# Designing a nanobody against a RAMA domain-containing protein

The target is a RAMA domain-containing protein from Nocardiopsaceae: MRRNTREFDTELRANGEIITLDGVSYQGRTVLEDGPDQFAPLERWAKGVAETLGEPVTWRALEKGDLAARGTVQPGPGAQNLRAL

The starting nanobody, numbered sequentially like the target: QVQLQESGGGLVQAGGSLRLSCAVSGSISSFLRMDWYRQAPGKQRELVASLALSGLTLYADSVKGRFTITRDNAKNTVYLQMNSLKPEDTAVYYCHARRLSPSEPFGFEDYWGQGTQVTVSS

Co-folded model of the target and the binder:
């Protein structure tokens, strides 16, 4: 049985600026399965970016222009939680 | 597609200095973070220094105050300035870079150079 899916425009930001890199779009369109953890893949991705940058990352998901979900993730503690990262 | 090429390694006396370079075949502004790692014989590869896209830096405690990571965006090159070198700094030094995957949703791509040998004689 195929699960219901919905399409979202997604966005990552650090320090208020959209994360953009050469040859890669991070304001992309993606399909996520309905369910209680629908946005978990996006949140995990945002967490990976936060760990890599050493900075908080805000993520947003929009459905047909309407804000469907947002969140902010922090870089984790431990060895990667050094003063600069 | 993207290639990282280290240079600047060699033999140096303790107390001396070296500057390592990592030339990137693409734009370094496309990477979220660039790092230097090192690996001595019989040991695990360890992080030495990181430079995030924002300019934030991170250093291993063993090199803090002696090593400095910088970048030159116009030359697409990352540097590791190594001062007050010690025999325990002897290792192969690797450049590493991470960016978002251009092809996999929610993915990352990691790139590694081939390494450059640094040998510090006592």
């Amino acid at each position: 049985m195929r699960r219901n899916t919905r399409e979202f425009d997604t966005e990552l930001r650090a320090n208020g600026e959209i994360i953009t890199l050469d040859g890669v779009s991070y304001q992309g369109r993606t399909v996520l399965e309905d369910g209680p953890d629908q946005f978990a893949p996006l949140e995990r991705w945002a967490k990976g970016v936060a760990e890599t940058l050493g900075e908080p990352v805000t993520w947003r998901a929009l459905e047909k222009g309407d804000l469907a979900a947002r969140g902010t993730v922090q870089p984790g503690p431990g060895a990667q939680n050094l003063r600069a990262l | 597609q993207v290639q990282l090429q280290e240079s600047g390694g060699g033999l140096v006396q303790a107390g001396g200095s070296l500057r390592l370079s990592c030339a990137v075949s693409g734009s370094i502004s496309s990477f979220l973070r660039m790092d230097w790692y090192r690996q001595a014989p019989g040991k695990q590869r360890e992080l030495v220094a990181s430079l995030a896209l924002s300019g934030l830096t991170l250093y291993a405690d063993s090199v803090k105050g002696r090593f400095t990571i910088t970048r030159d965006n116009a030359k697409n090159t990352v540097y590791l300035q190594m001062n007050s070198l010690k025999p325990e700094d002897t290792a192969v030094y690797y450049c590493h870079a991470r960016r978002l995957s251009p092809s996999e949703p929610f993915g990352f791509e990691d790139y590694w150079g081939q390494g450059t040998q640094v040998t510090v004689s006592s």

Every structure and outcome here is an unverified computer prediction rather than a measurement.

## 1. What verdict would you give S54N with L100M for binding the target?

Strongly unfavourable: predicted binding falls far below that of the incumbent, the best design so far. The nanobody's S54, in CDR2, hydrogen-bonds to target E55, while L100, in CDR3, rests against target Y26 and W45. Asparagine may misplace that bond, and flexible methionine may fit less snugly, but the candidate cannot be placed reliably enough to tell.

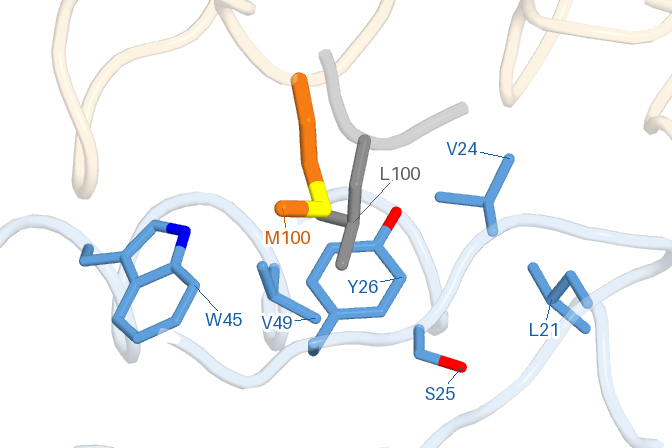
L100M near Y26 and W45, with the old side chain gray, the new one orange and target residues blue. Here and below, any dashes link polar atoms that lie close in one sampled model; the discussion ignores those that don't recur across predictions.

## 2. Would S29N with F108K beat the incumbent?

Probably not; it is expected to fall far short. S29, in CDR1, has no lasting contact, whereas F108, in CDR3, covers W45, G48 and V49 on a target helix. The new binding mode is uncertain, but putting charged lysine on this nonpolar patch is the likelier problem.

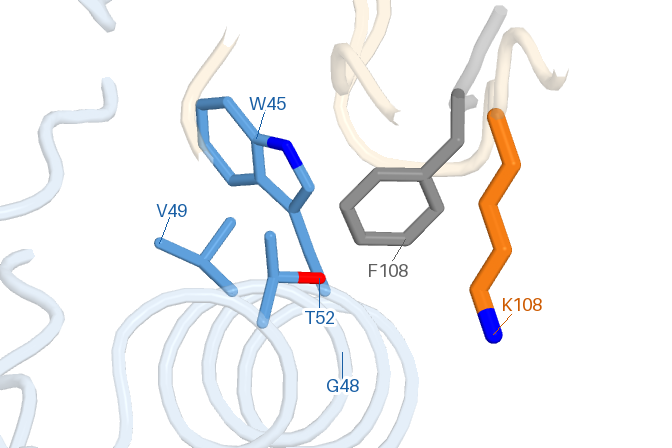
F108K beside target W45, G48 and V49.

## 3. Do F106M and G107L weaken the interaction?

Yes, sharply, in the prediction. In CDR3, F106 nestles among target T30, L32, P41, L42 and W45, and G107 grazes W45. Methionine changes the shape filling that site, while leucine adds bulk and restricts the backbone. Either could explain why no convincing complex emerges.

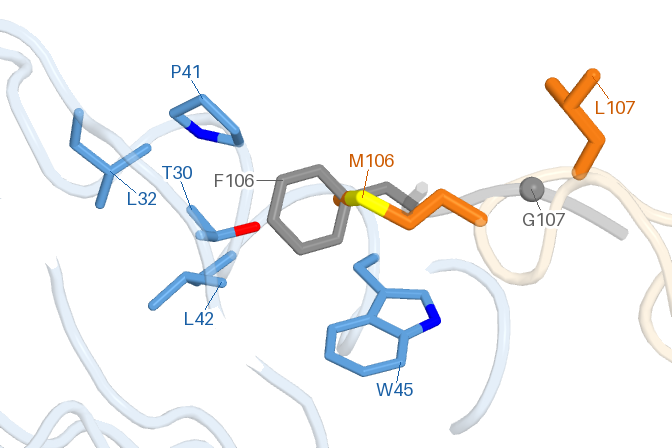
F106M and G107L near target T30, L32, P41, L42 and W45.

## 4. How would you rate R99Q with F106I?

Very poorly: predicted binding drops steeply, and the pose is unresolved. R99, in CDR3, only brushes target L21, but glutamine removes its charge. Isoleucine keeps position 106 hydrophobic, though its branch next to the backbone may fit awkwardly against target L42 and W45.

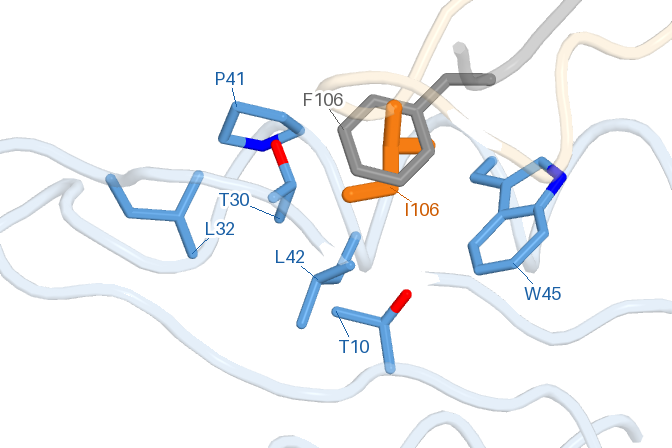
F106I among target T30, P41, L42 and W45.

## 5. If built, would S50D with T57N outdo the incumbent?

Probably not; it is predicted to trail badly, with no dependable pose. In CDR2, S50 makes no regular contact and T57 just reaches target A84 and L85. Such marginal contacts do not explain the loss, although a partly buried aspartate could be costly.

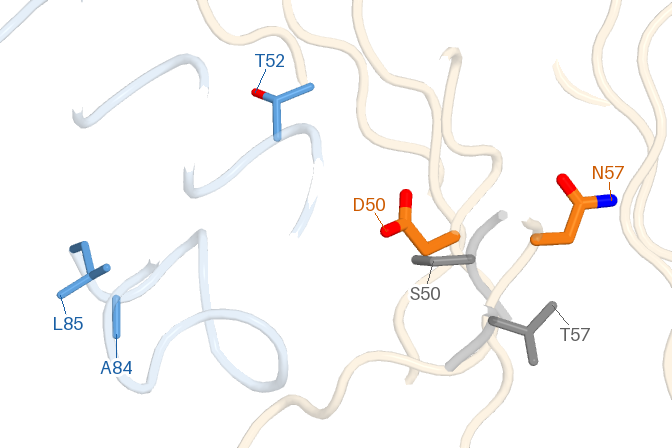
S50D and T57N near target T52, A84 and L85.

## 6. Do P102A and F106L loosen the nanobody's hold?

Yes, the modelled interaction is much weaker and its geometry unclear. P102 has no stable contact with the target, but proline may brace CDR3. Leucine offers a smaller hydrophobic group to the site around target L42 and W45. This pair alone cannot separate the two effects.

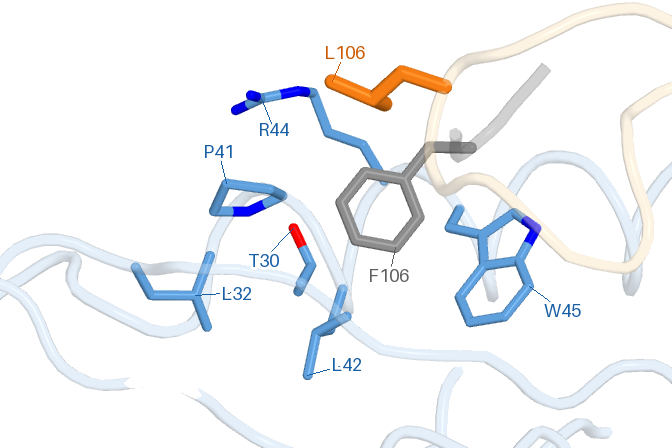
F106L facing target T30, P41, L42 and W45.

## 7. What is your verdict on L56F with R98Q?

Unfavourable, with a large predicted loss. L56, in CDR2, lies against target E55 and A84, and R98, in CDR3, against target T52. A rigid ring may crowd the first spot, and shorter glutamine may miss the second. The candidate has no trustworthy pose to confirm either.

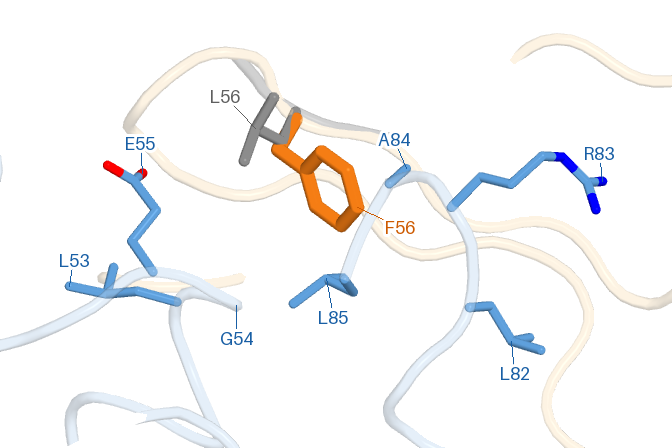
L56F near target E55 and A84, overlaid on the earlier design's pose.

## 8. Would A52S with L53I bind better than the incumbent?

Most likely, yes: predicted binding improves. In CDR2, the new S52 sits against target L53 as alanine did, and the new I53 skims that residue as leucine did. The nanobody's L58 gains a contact with target N81. The contacts say little about why, but a small adjustment of the loop is plausible. Both mutations carry forward in the new incumbent.

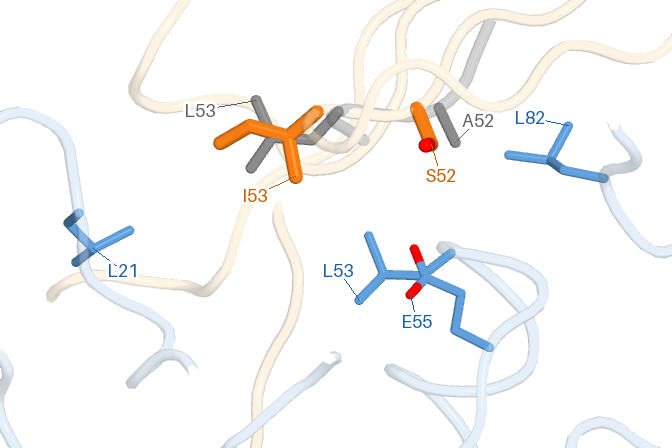
A52S and L53I near target L53 and E55.

## 9. Do R98N and F106I weaken the interaction?

Yes, severely, according to the model, which finds no reliable arrangement. The incumbent's R98 both touches and hydrogen-bonds to target T52, and asparagine is probably too short to do likewise. Isoleucine again replaces the ring beside target W45, and again a second mutation obscures its effect.

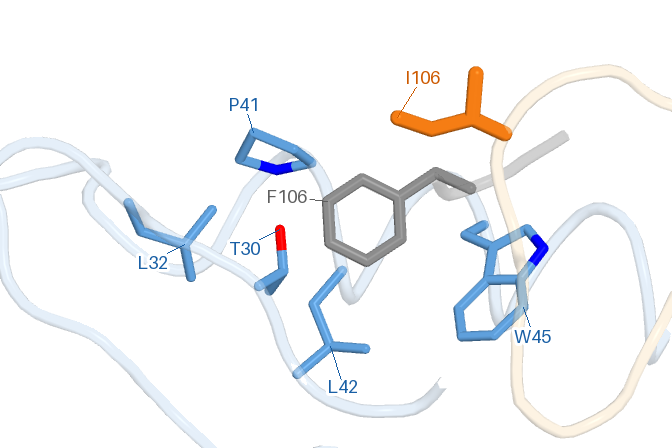
F106I near target T30, P41, L42 and W45, overlaid on the earlier design's pose.

## 10. How would you judge L56I with F106L?

Favourable; predicted binding goes up. I56 keeps leucine's contact with target E55. L106 holds target T30, P41, L42 and W45, giving up target L32. Elsewhere, the nanobody's S30 meets target L21, its R33 hydrogen-bonds to the backbone of target R83, and its L47 leans on R83, while L58 loses target N81.

The nanobody may be settling slightly differently, though neither mutation can be credited alone. Leucine evidently can serve at 106, so candidate 6 may have suffered from P102A or from its different CDR2. Both mutations join the incumbent.

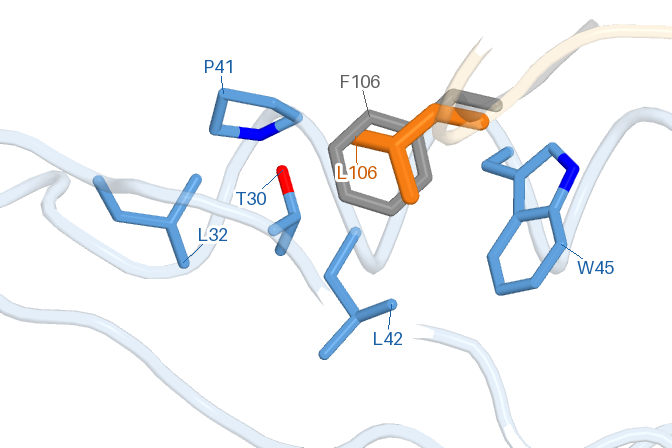
F106L among target T30, L32, P41, L42 and W45.

## 11. Would a nanobody with S30D and L106G beat the incumbent?

Probably not; predicted binding is far poorer and the pose doubtful. S30, in CDR1, touches target L21 and hydrogen-bonds to target D22, which would likely repel another aspartate. Glycine, meanwhile, leaves no side chain to fill the hydrophobic site by target L42 and W45.

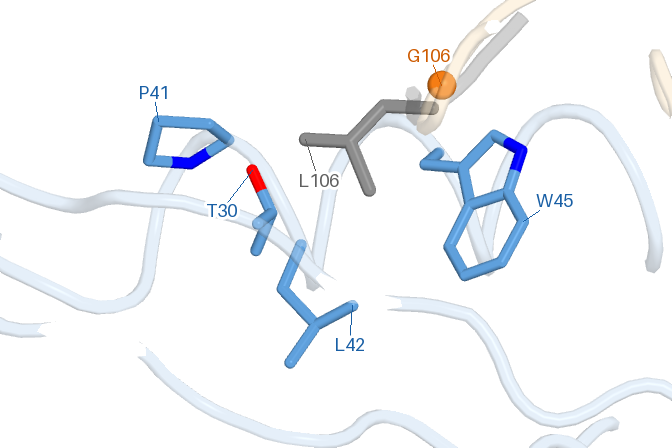
L106G near target T30, P41, L42 and W45, overlaid on the earlier design's pose.

## 12. Do L100V and F108Y weaken binding?

Yes, greatly, in the model. L100 now reaches target L12, Y26 and W45, a span that shorter valine may not cover. Tyrosine keeps the ring at 108 but brings a hydroxyl to the nonpolar surface around target G48 and V49. Without a settled pose, both explanations are tentative.

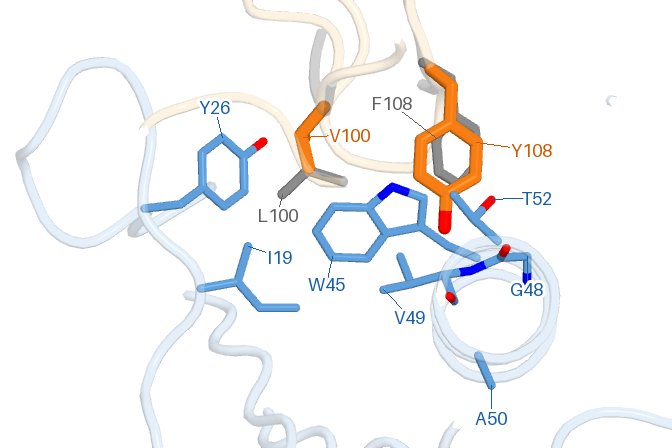
L100V and F108Y near target Y26, W45, G48 and V49, overlaid on the earlier design's pose.

## 13. What verdict fits S52A with S101G?

Strongly unfavourable: predicted binding falls, and the placement becomes uncertain. S52 lightly touches target L53 and E55, and S101, in CDR3, grazes target Y26, so contacts explain little. Alanine at 52 gave a defined complex in the starting design, which casts some suspicion on glycine making CDR3 too flexible.

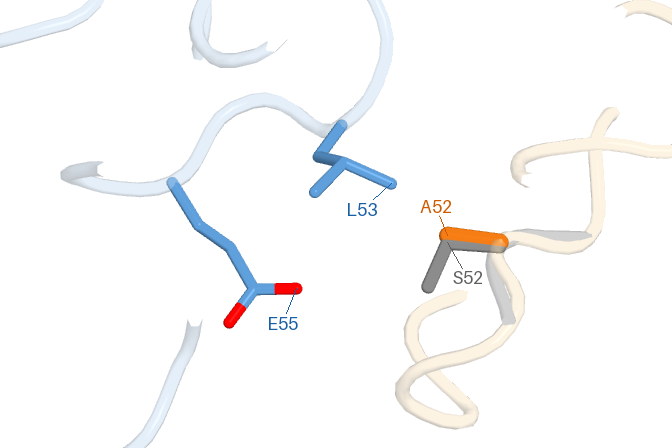
S52A near target L53 and E55, overlaid on the earlier design's pose.

## 14. Would S54R with S101K overtake the incumbent?

Probably not; it is computed to fall well behind. R54 replaces serine's hydrogen bond with a salt bridge to target E55, while K101 loses the faint contact with target Y26. In CDR1, S30 loses target L21 and its bond to D22, and the nanobody's L32 loses target V49. The salt bridge apparently cannot make up for this loosening.

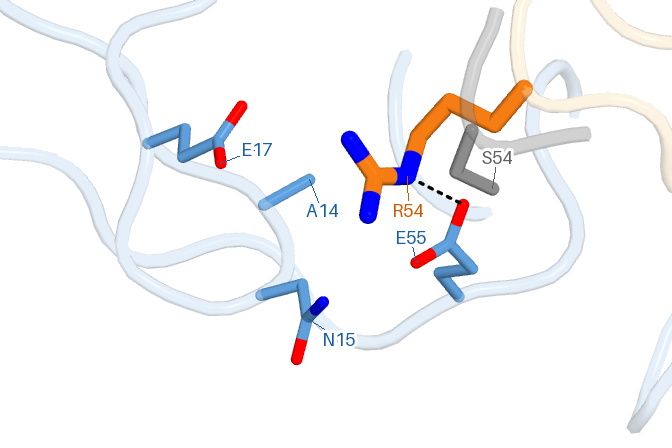
S54R near target E55, N15 and E17.

## 15. Do S54Y and L100Q weaken the interaction?

Yes, the predicted loss is large. Tyrosine is probably too long to reproduce serine's bond to target E55, and glutamine brings a polar amide to the hydrophobic cluster of target L12, Y26 and W45. The model cannot position this candidate with any assurance.

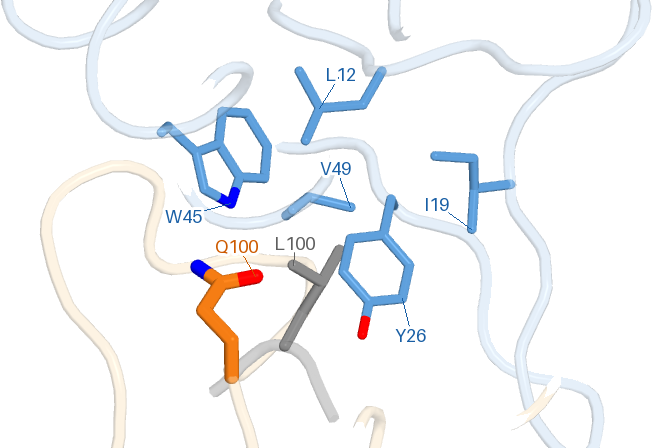
L100Q beside target L12, Y26 and W45.

## 16. How would you rate I56Y with F108R?

Unfavourable; modelled binding plunges, leaving no clear pose. Tyrosine puts a large ring where compact isoleucine meets target E55. Arginine, like lysine before it, brings charge to target W45, G48 and V49, a surface that seems to prefer plain phenylalanine.

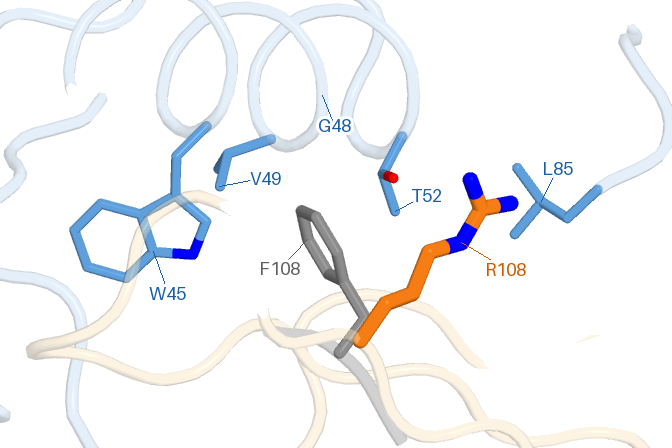
F108R near target W45, G48 and V49, overlaid on the earlier design's pose.

## 17. If made, would I56H with L106W beat the incumbent?

Probably not; it is expected to bind far less well. H56 only skims target L53 and E55, where isoleucine sat firmly against E55. W106 reaches the same target residues as leucine, so its bulk adds no new partner. S30 also loses its bond to target D22, and L100 loses target L12, suggesting that the rings disturb the wider fit.

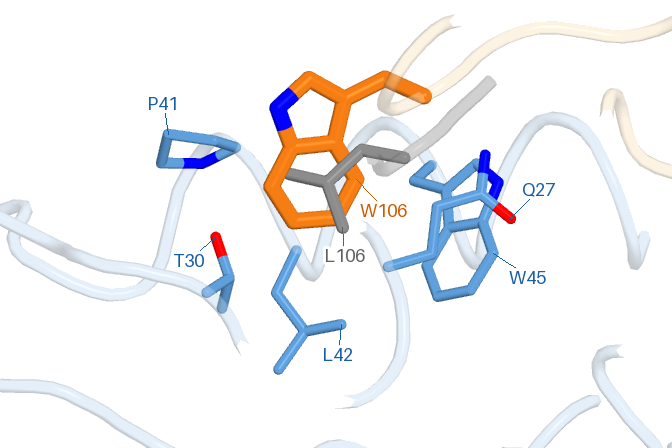
L106W against target T30, P41, L42 and W45.

## 18. Do L32I and P105S weaken the interaction?

Yes, substantially, in a prediction that leaves the pose in doubt. The nanobody's L32, in CDR1, rests on target V49 and T52, and isoleucine's different branching may spoil that fit. P105 only brushes target R29 and T30, but serine could relax the CDR3 backbone that positions L106.

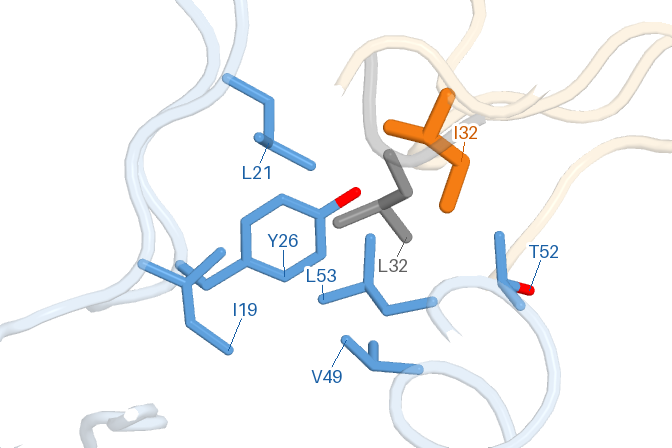
L32I near target V49, T52 and L53.

## Which design comes out best, and what does this target want?

Candidate 10 is best, carrying A52S, L53I, L56I and F106L. It is predicted to bind far better than the start, and its interface is modelled with confidence.

Its sequence is: QVQLQESGGGLVQAGGSLRLSCAVSGSISSFLRMDWYRQAPGKQRELVASLSISGITLYADSVKGRFTITRDNAKNTVYLQMNSLKPEDTAVYYCHARRLSPSEPLGFEDYWGQGTQVTVSS

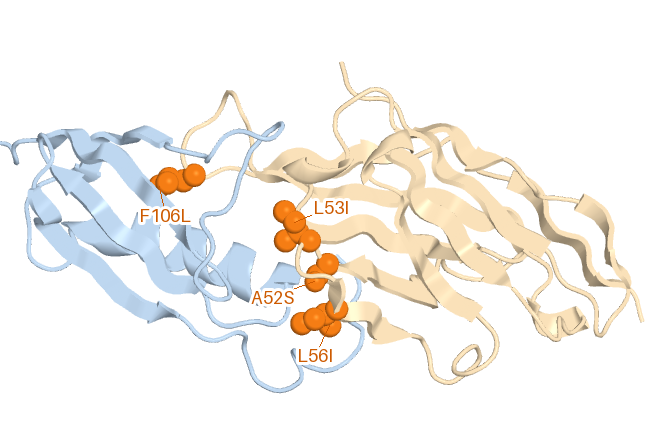
The final complex, with the target pale blue, the nanobody pale orange and side chains that differ from the start as orange spheres.

The predictions favour hydrophobic side chains around the target helix bearing W45. These are L100 against target L12, Y26 and W45; leucine or phenylalanine at 106 against T30, P41, L42 and W45; F108 over W45, G48 and V49; and the nanobody's L32 against V49 and T52.

Around this core, they favour small hydrogen-bonding serines, S30 for target D22 and S54 for target E55, with aliphatic I56 alongside and the S52 and I53 pair nearby. Long arginines complete the rim: R33 and R98 bond to target T52, and R99 forms a salt bridge with target D22. The target's tail, from Q80 to L85, is held by the nanobody's R33, Y37, L47, L58, H96 and R98.

Since mutations always came in pairs, individual blame is uncertain. Still, the predictions argue against charged or polar groups at 100 and 108, glycine or tryptophan at 106, rings at 56, larger residues at 54, shorter ones at 98, an acid facing target D22, and removing the CDR3 prolines.